Scientist: The nanobody covers a mostly helical patch of the proteic killer suppression protein from Actinomycetes, where charged and hydrophobic side chains sit together.

The target sequence is: MIRSFSSKDTERIWHEQYVKRVDRMVQRATLRKLELIHAAKDVEDLRVPPVNRLERLVGDRRGRHSTRVNAQSRLCFVWREGGADNVELVDYH

The starting nanobody is: QLQLVESGGGLVQAGGSMRLSCAASRNILAYEVGWHRQAPGKQRELVAKIWLTHTDYADSVKGRFTISRDNTKNTVYLQMNSLKVEDTAVYYCAAYLARKPKEYWGQGTQVTVSS

The two are predicted to dock like this:
């Protein structure tokens, strides 16, 4: 279950509001992945299907997880107590 | 706008097997999908459900029924083995999305188990 966002753009995508700086195909893919995160009861649920590329982040982002949206974008979040906090769409070049 | 279409029902002898299919009109990976059944004069009951990596079963069907899905076909299955006369019912496929809570239901498929 998603409990919070750390990005206004990500929250707007969640509510199906237009975000000018994010490509429409990316917005749709992001929303589908957000729906998966919201449905999850355990973070390990997001390892299926494998294309999700669920990862625990290291370095400055330690304690967070990410899952793939496309080749350049991921959703990052903190998982605790059956939910996702600080959910954010992140662009990786 | 999710549509669900059940198929695979019919007549089967007790002890037999049958596989039901629920075809969805779009990707349902984020949905909780369940099979429900309603026998004549009885309340509709959950039989099995699948969501992400999880499954759950009614006690009356544990060990006999298996829910599964093929995400490439947007289809959920109910494999029913060791069928009993009391399994006779109309079986419904239902899907639920937590982000926009709404239940989507199929038309149902009749399963009749004869002794």
């Amino acid at each position: 279950m998603i409990r919070s966002f750390s990005s206004k753009d990500t929250e707007r995508i969640w509510h199906e509001q237009y975000v000018k700086r994010v490509d429409r195909m990316v917005q749709r893919a992001t929303l589908r992945k957000l729906e998966l995160i919201h449905a999850a009861k355990d973070v390990e649920d997001l390892r299926v299907p494998p294309v999700n590329r669920l990862e625990r982040l290291v370095g400055d982002r330690r304690g967070r997880h990410s899952t793939r949206v496309n080749a350049q974008s991921r959703l990052c979040f903190v998982w605790r107590e059956g939910g996702a906090d600080n959910v954010e769409l992140v662009d990786y070049h | 706008q999710l549509q669900l279409v059940e198929s695979g029902g019919g007549l089967v002898q007790a002890g037999g097997s049958m596989r039901l299919s629920c075809a969805a009109s779009r990707n349902i990976l984020a949905y909780e999908v369940g099979w429900h059944r309603q026998a004549p004069g009885k309340q509709r009951e959950l039989v099995a459900k699948i969501w992400l990596t999880h499954t759950d079963y009614a006690d009356s069907v544990k060990g006999r029924f298996t829910i599964s899905r093929d995400n490439t076909k947007n289809t959920v299955y109910l494999q029913m083995n060791s069928l009993k006369v009391e399994d006779t019912a109309v079986y419904y496929c239902a899907a639920y999305l937590a982000r926009k809570p709404k239940e989507y239901w199929g038309q149902g498929t009749q399963v009749t188990v004869s002794s």

Colleague: Every structure and binding effect here comes from computational prediction, not measurement. Numbering runs sequentially along each chain, without an antibody scheme. Each trial is compared with the parent sequence, meaning the best design so far.

Scientist: Take A30V+R99Y first. In the nanobody's CDR1 loop, A30 rests against target E35 and L36. In CDR3, R99 touches target W14, E16, L31 and E35, forming salt bridges with both glutamates and a hydrogen bond to the W14 backbone. Is binding preserved, improved or reduced?

Colleague: Greatly reduced in the prediction, with no reliable bound arrangement. Losing the salt bridges is a plausible cause, but this trial cannot separate the two mutations.

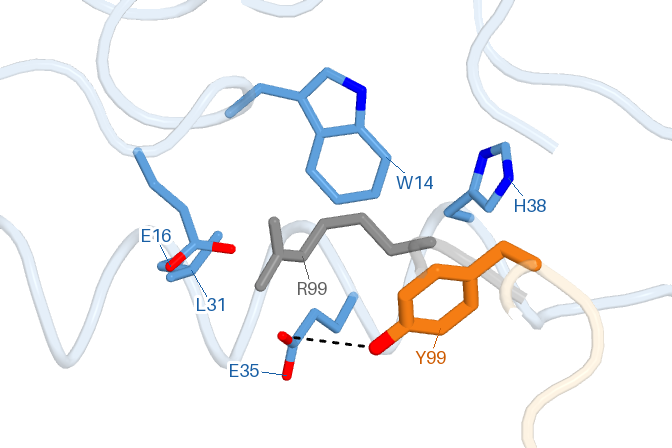
R99Y beside target W14, E16, L31 and E35, with the old side chain gray, the new one orange and target residues blue. Only one of the repeated predictions is pictured each time, with dashes for its possible hydrogen bonds; the description keeps to bonds found in a majority of the models.

Scientist: In CDR2, T53 touches target V48 and hydrogen-bonds to D45. Which binds more strongly, T53D or the parent sequence?

Colleague: Neither; they look equivalent in the model. Aspartate keeps the V48 contact but loses the hydrogen bond. Binder W51 and A98 pick up target A39, while binder L52 lets go of A39 and A40, so the shifts may balance. Ties leave the parent sequence unchanged.

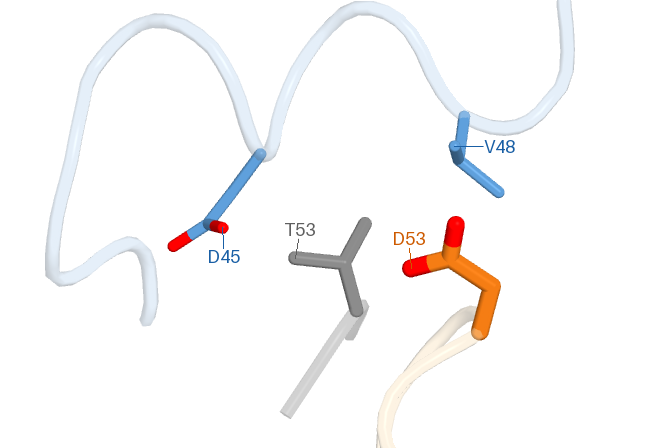
T53D with target D45 and V48.

Scientist: Does A30G, removing the methyl group that meets target E35 and L36, cost us anything?

Colleague: Yes, predicted binding drops. Glycine only grazes target L36 and A39. The methyl probably supplies useful packing, and glycine may also loosen the loop.

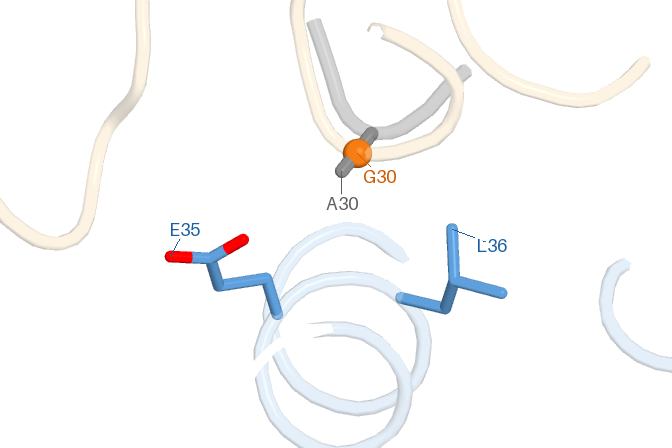
A30G with target E35 and L36.

Scientist: R26 in CDR1 sits near another positive charge, target R32. Does R26K weaken the interaction?

Colleague: No, the modelled interaction is essentially unaffected. Lysine makes no lasting target contact, suggesting that neither side chain contributes much here.

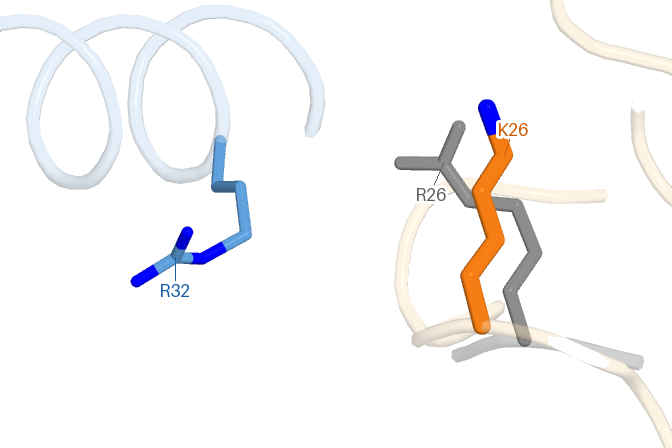
R26K with target R32.

Scientist: L52 in CDR2 lies against target A39, A40 and D45. Briefly, what does L52M do to binding?

Colleague: No appreciable effect is predicted. Methionine keeps those neighbors and adds target L36, but that extra reach from a flexible chain apparently earns little.

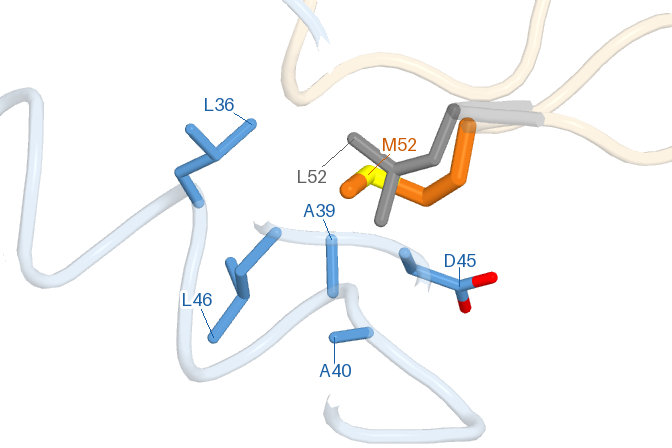
L52M with target L36, A39, A40 and D45.

Scientist: W51 in CDR2 leans on target K41, and A98 in CDR3 brushes target H38. True or false: W51S+A98Y binds less well than the parent sequence.

Colleague: False; it is predicted to bind better, and both mutations carry forward. Serine only skims target A39, while tyrosine settles against it. The new ring may cover the helix better, or removing tryptophan may ease crowding; neither mutation can take the credit alone.

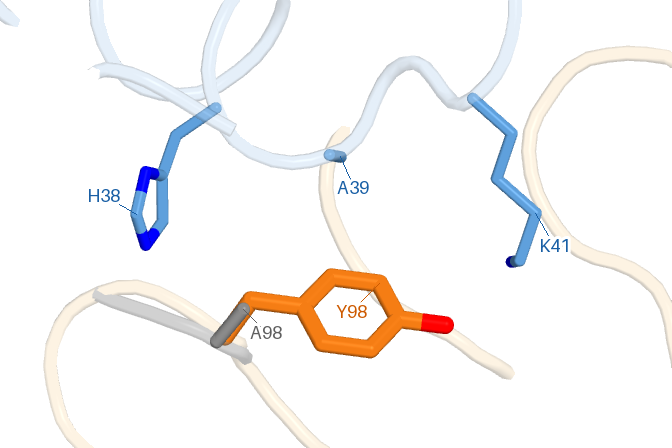
A98Y with target H38, A39 and K41.

Scientist: Binder R99 still touches target W14 and L31 and pairs with E16 and E35, though near the target's positive R32. How does binding fare after R99S?

Colleague: It is sharply reduced in the prediction, and the nanobody has no dependable placement. This isolates position 99: serine presumably lacks the reach and charge to engage the glutamates.

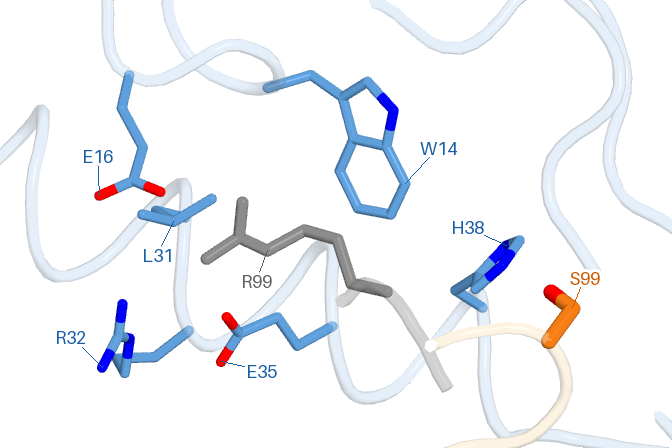
R99S laid onto the earlier design's pose, with target W14, E16, L31, R32 and E35.

Scientist: H54T+R99F replaces that same arginine along with H54 in CDR2, which hydrogen-bonds to target D45. How does it rank against the parent sequence?

Colleague: The parent sequence is predicted to bind far more strongly. No convincing complex emerges for the variant. Phenylalanine cannot form salt bridges, which could explain this, leaving the effect of H54T unknown.

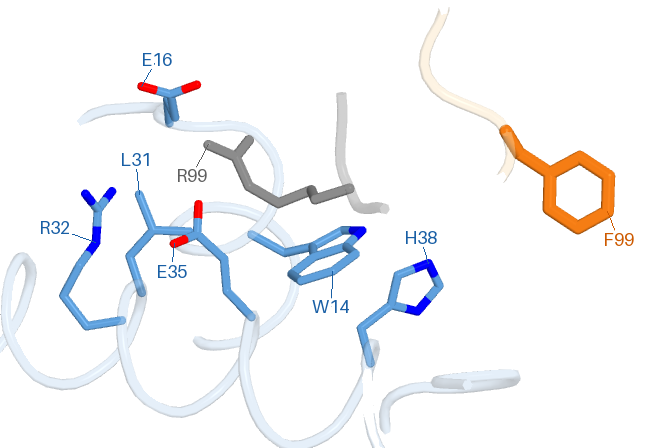
R99F laid onto the earlier design's pose, with target W14, E16, L31, R32 and E35.

Scientist: L29 in CDR1 contacts target L36 and P49, and binder Y98 covers target A39. Is there a cost to L29F+Y98G?

Colleague: Yes, computed binding falls. Phenylalanine keeps leucine's contacts and adds target V48, while glycine scarcely reaches target H38. A floppier CDR3 or an awkward fit for the new ring could be responsible.

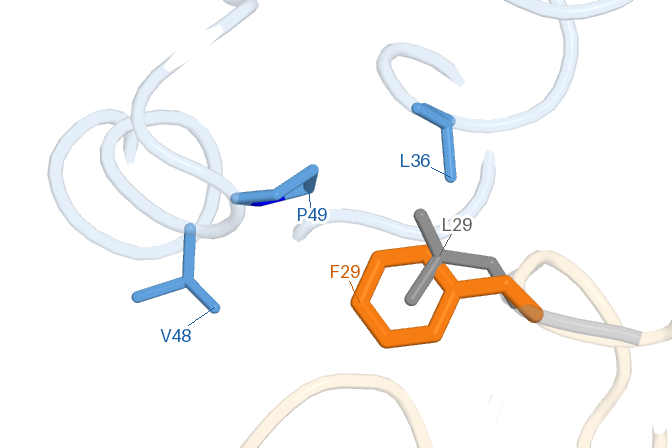
L29F with target L36, V48 and P49.

Scientist: Back to binder L52, against target A39, A40 and D45. Does L52F weaken the interaction?

Colleague: No, the predicted interaction tightens, and L52F joins the parent sequence. The ring keeps those contacts and adds target L36, although binder T53 loses its hydrogen bond to D45. Methionine also reached L36, so the benefit may come from the ring's broad, rigid shape.

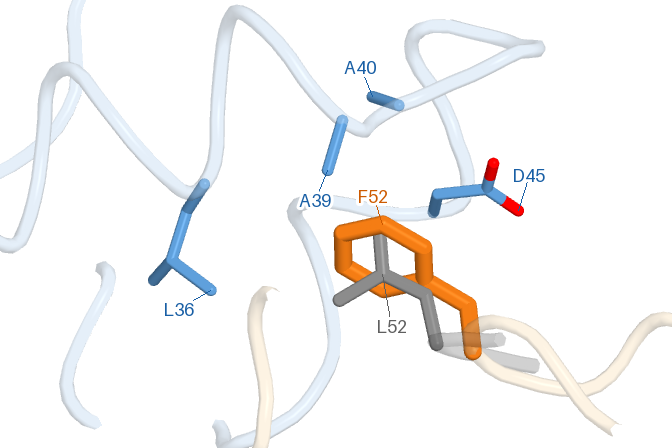
L52F with target L36, A39, A40 and D45.

Scientist: R99Y alone replaces the arginine spanning target W14, E16, L31 and E35. True or false: it no longer binds as well as the parent sequence.

Colleague: True, it is predicted to bind far less well, with no trustworthy docking. Tyrosine offers bulk and a hydroxyl group, but these apparently cannot replace a positive charge between two glutamates.

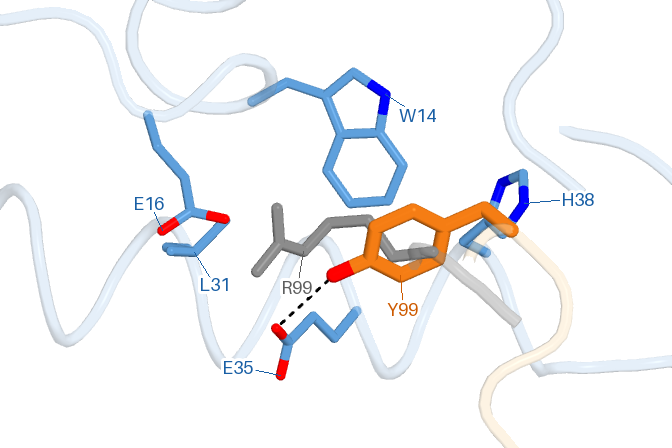
R99Y with target W14, E16, L31 and E35.

Scientist: Binder S51 makes only glancing contact with target A39 and K41. Does S51L preserve, improve or reduce binding?

Colleague: It improves predicted binding, so we carry it forward. Leucine rests against target K41, probably using the hydrocarbon stretch of the lysine. Tryptophan touched K41 too, but no trial compares it directly with leucine.

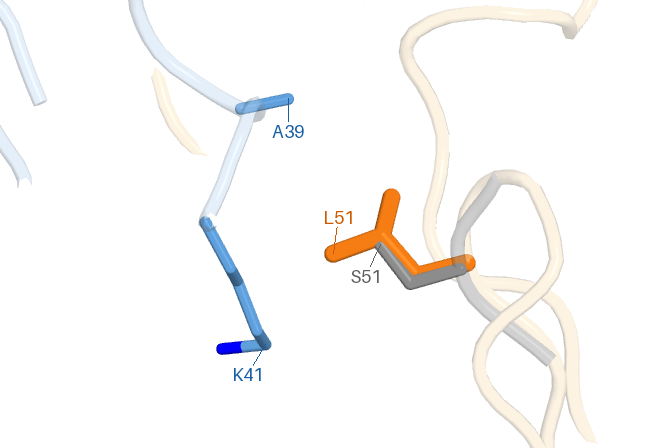
S51L with target A39 and K41.

Scientist: Y98A removes the ring lying on target A39. Which is stronger, variant or parent sequence?

Colleague: They look equivalent in the prediction. Alanine just brushes target H38; binder L29 also loses its packing against target L36, and binder R99 against target E16. Those losses don't explain a tie, but tyrosine seems dispensable in this background. The parent sequence keeps Y98.

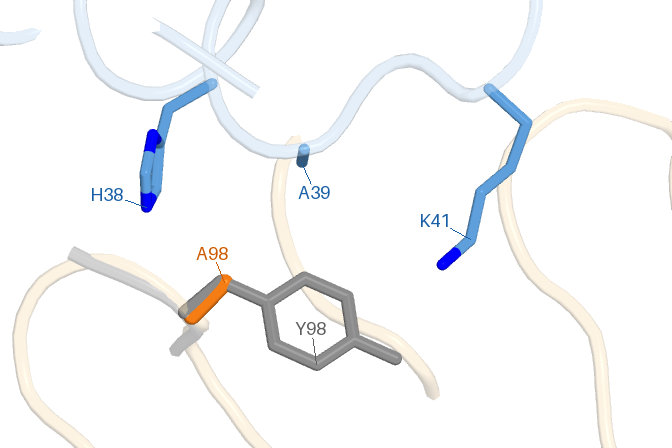
Y98A with target H38, A39 and K41.

Scientist: Binder F52 covers target L36, A39, A40 and D45, while binder R99 holds both glutamates and the backbone of target W14. Does F52L+R99L cost us anything?

Colleague: Yes, a great deal of predicted binding is lost, and the model cannot place the nanobody with confidence. Both mutations may contribute, though leucine at 52 supported a bound complex earlier, which casts more suspicion on R99L.

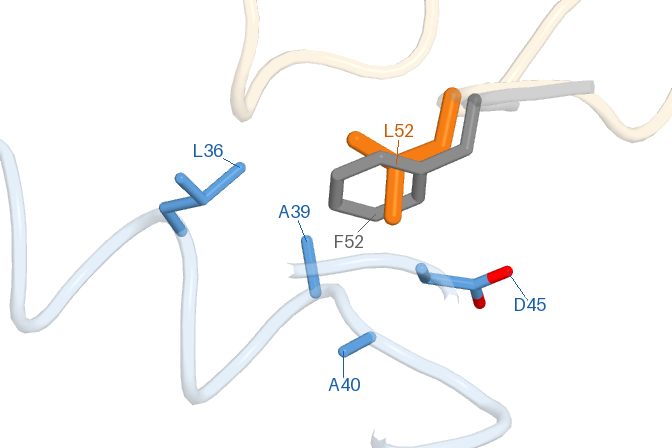
F52L with target L36, A39, A40 and D45.

Scientist: Y31 in CDR1 has no consistent target contact, while binder Y98 sits on target A39. Does Y31F+Y98A weaken the interaction?

Colleague: No, the computed interaction is about the same. Phenylalanine finds no steady partner, alanine grazes target H38, and binder R26 gains a salt bridge to target E35. This again suggests that the ring at 98 is optional.

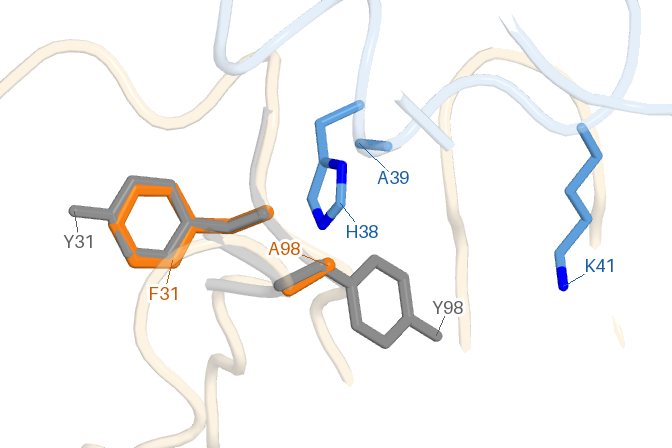
Y98A and Y31F with target H38, A39 and K41.

Scientist: Briefly, what about Y31F alone, removing the hydroxyl from that unengaged tyrosine?

Colleague: No real effect on predicted binding, probably because position 31 still doesn't engage the target. The bridge from binder R26 to target E35 appears again, without evident benefit.

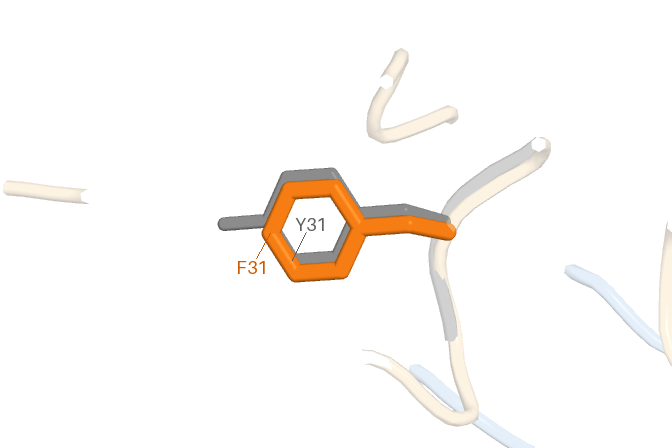
Y31F, with no target residue close enough to be drawn.

Scientist: Binder L29 nestles against target L36 and P49. True or false: L29M binds less well.

Colleague: False; it is expected to bind about as well. Methionine keeps P49 and loses L36, suggesting some latitude in how a hydrophobic side chain sits here.

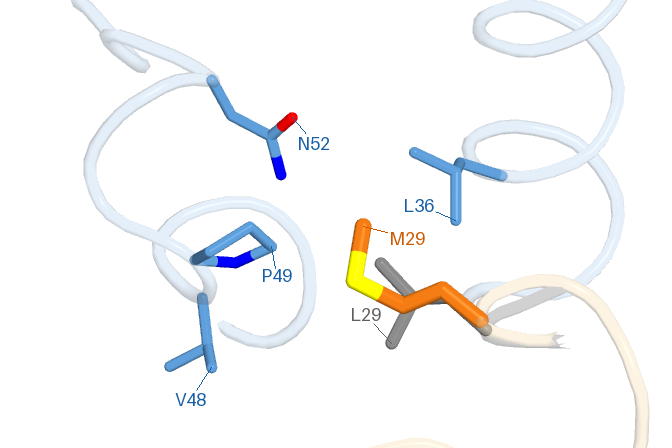
L29M with target L36, V48 and P49.

Scientist: A30N puts an amide where alanine meets target E35 and L36. Is binding still as good as in the parent sequence?

Colleague: No, it is predicted to bind less well, even though asparagine keeps both contacts and adds a hydrogen bond to E35. Burying a larger, polar group may cost more than the bond returns. Since glycine also fell short, the space seems suited to a methyl.

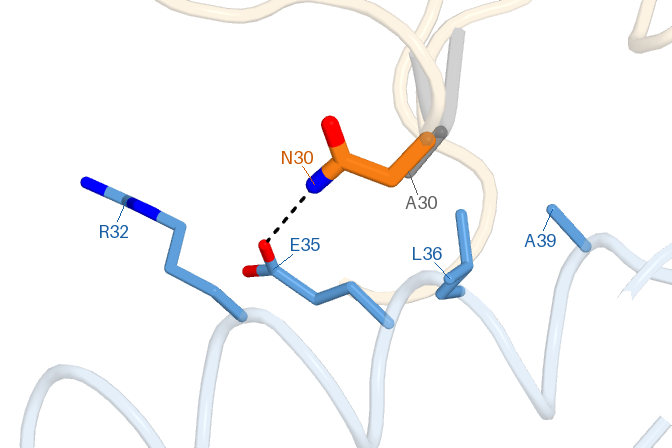
A30N with target R32, E35, L36 and A39.

Scientist: Which design ranks highest overall?

Colleague: The one carrying W51L+L52F+A98Y relative to the start. Its predicted binding is far better than the starting nanobody's, although confidence in the modelled interface is only moderate.

Its sequence is: QLQLVESGGGLVQAGGSMRLSCAASRNILAYEVGWHRQAPGKQRELVAKILFTHTDYADSVKGRFTISRDNTKNTVYLQMNSLKVEDTAVYYCAAYLYRKPKEYWGQGTQVTVSS

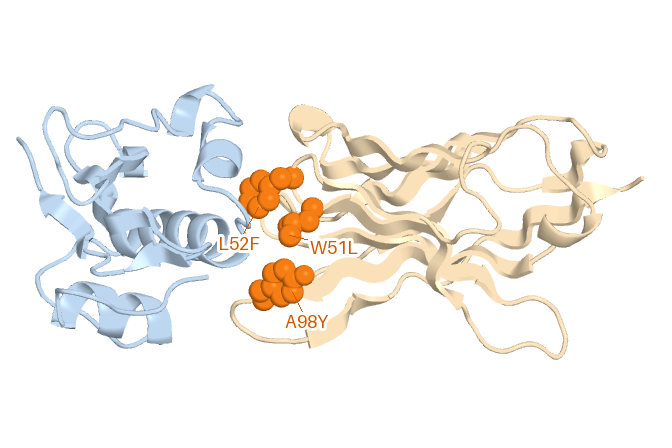
The whole final complex, with the target pale blue, the binder pale orange and side chains that differ from the start as orange spheres.

Scientist: So what does this target want from a binder?

Colleague: Above all, the predictions favor arginine at binder position 99, reaching target E16 and E35 while lying against W14 and L31. They also favor hydrophobic packing from CDR2: phenylalanine at 52 over target L36, A39, A40 and D45, and leucine rather than serine at 51 against target K41. Binder position 30 does best with alanine.

The final model also has binder H54 hydrogen-bonding to target D45, binder L97 against target E35 and binder K100 paired with target E16, though no trial isolates them. There is some freedom at binder positions 26, 31 and 53, while 29 accepts leucine or methionine, and 98 tyrosine or alanine.

The predictions argue against replacing R99 with an uncharged residue, putting glycine or asparagine at 30, or combining L29F with Y98G. They also warn against trusting an extra contact or hydrogen bond unless the side chain suits the space around it.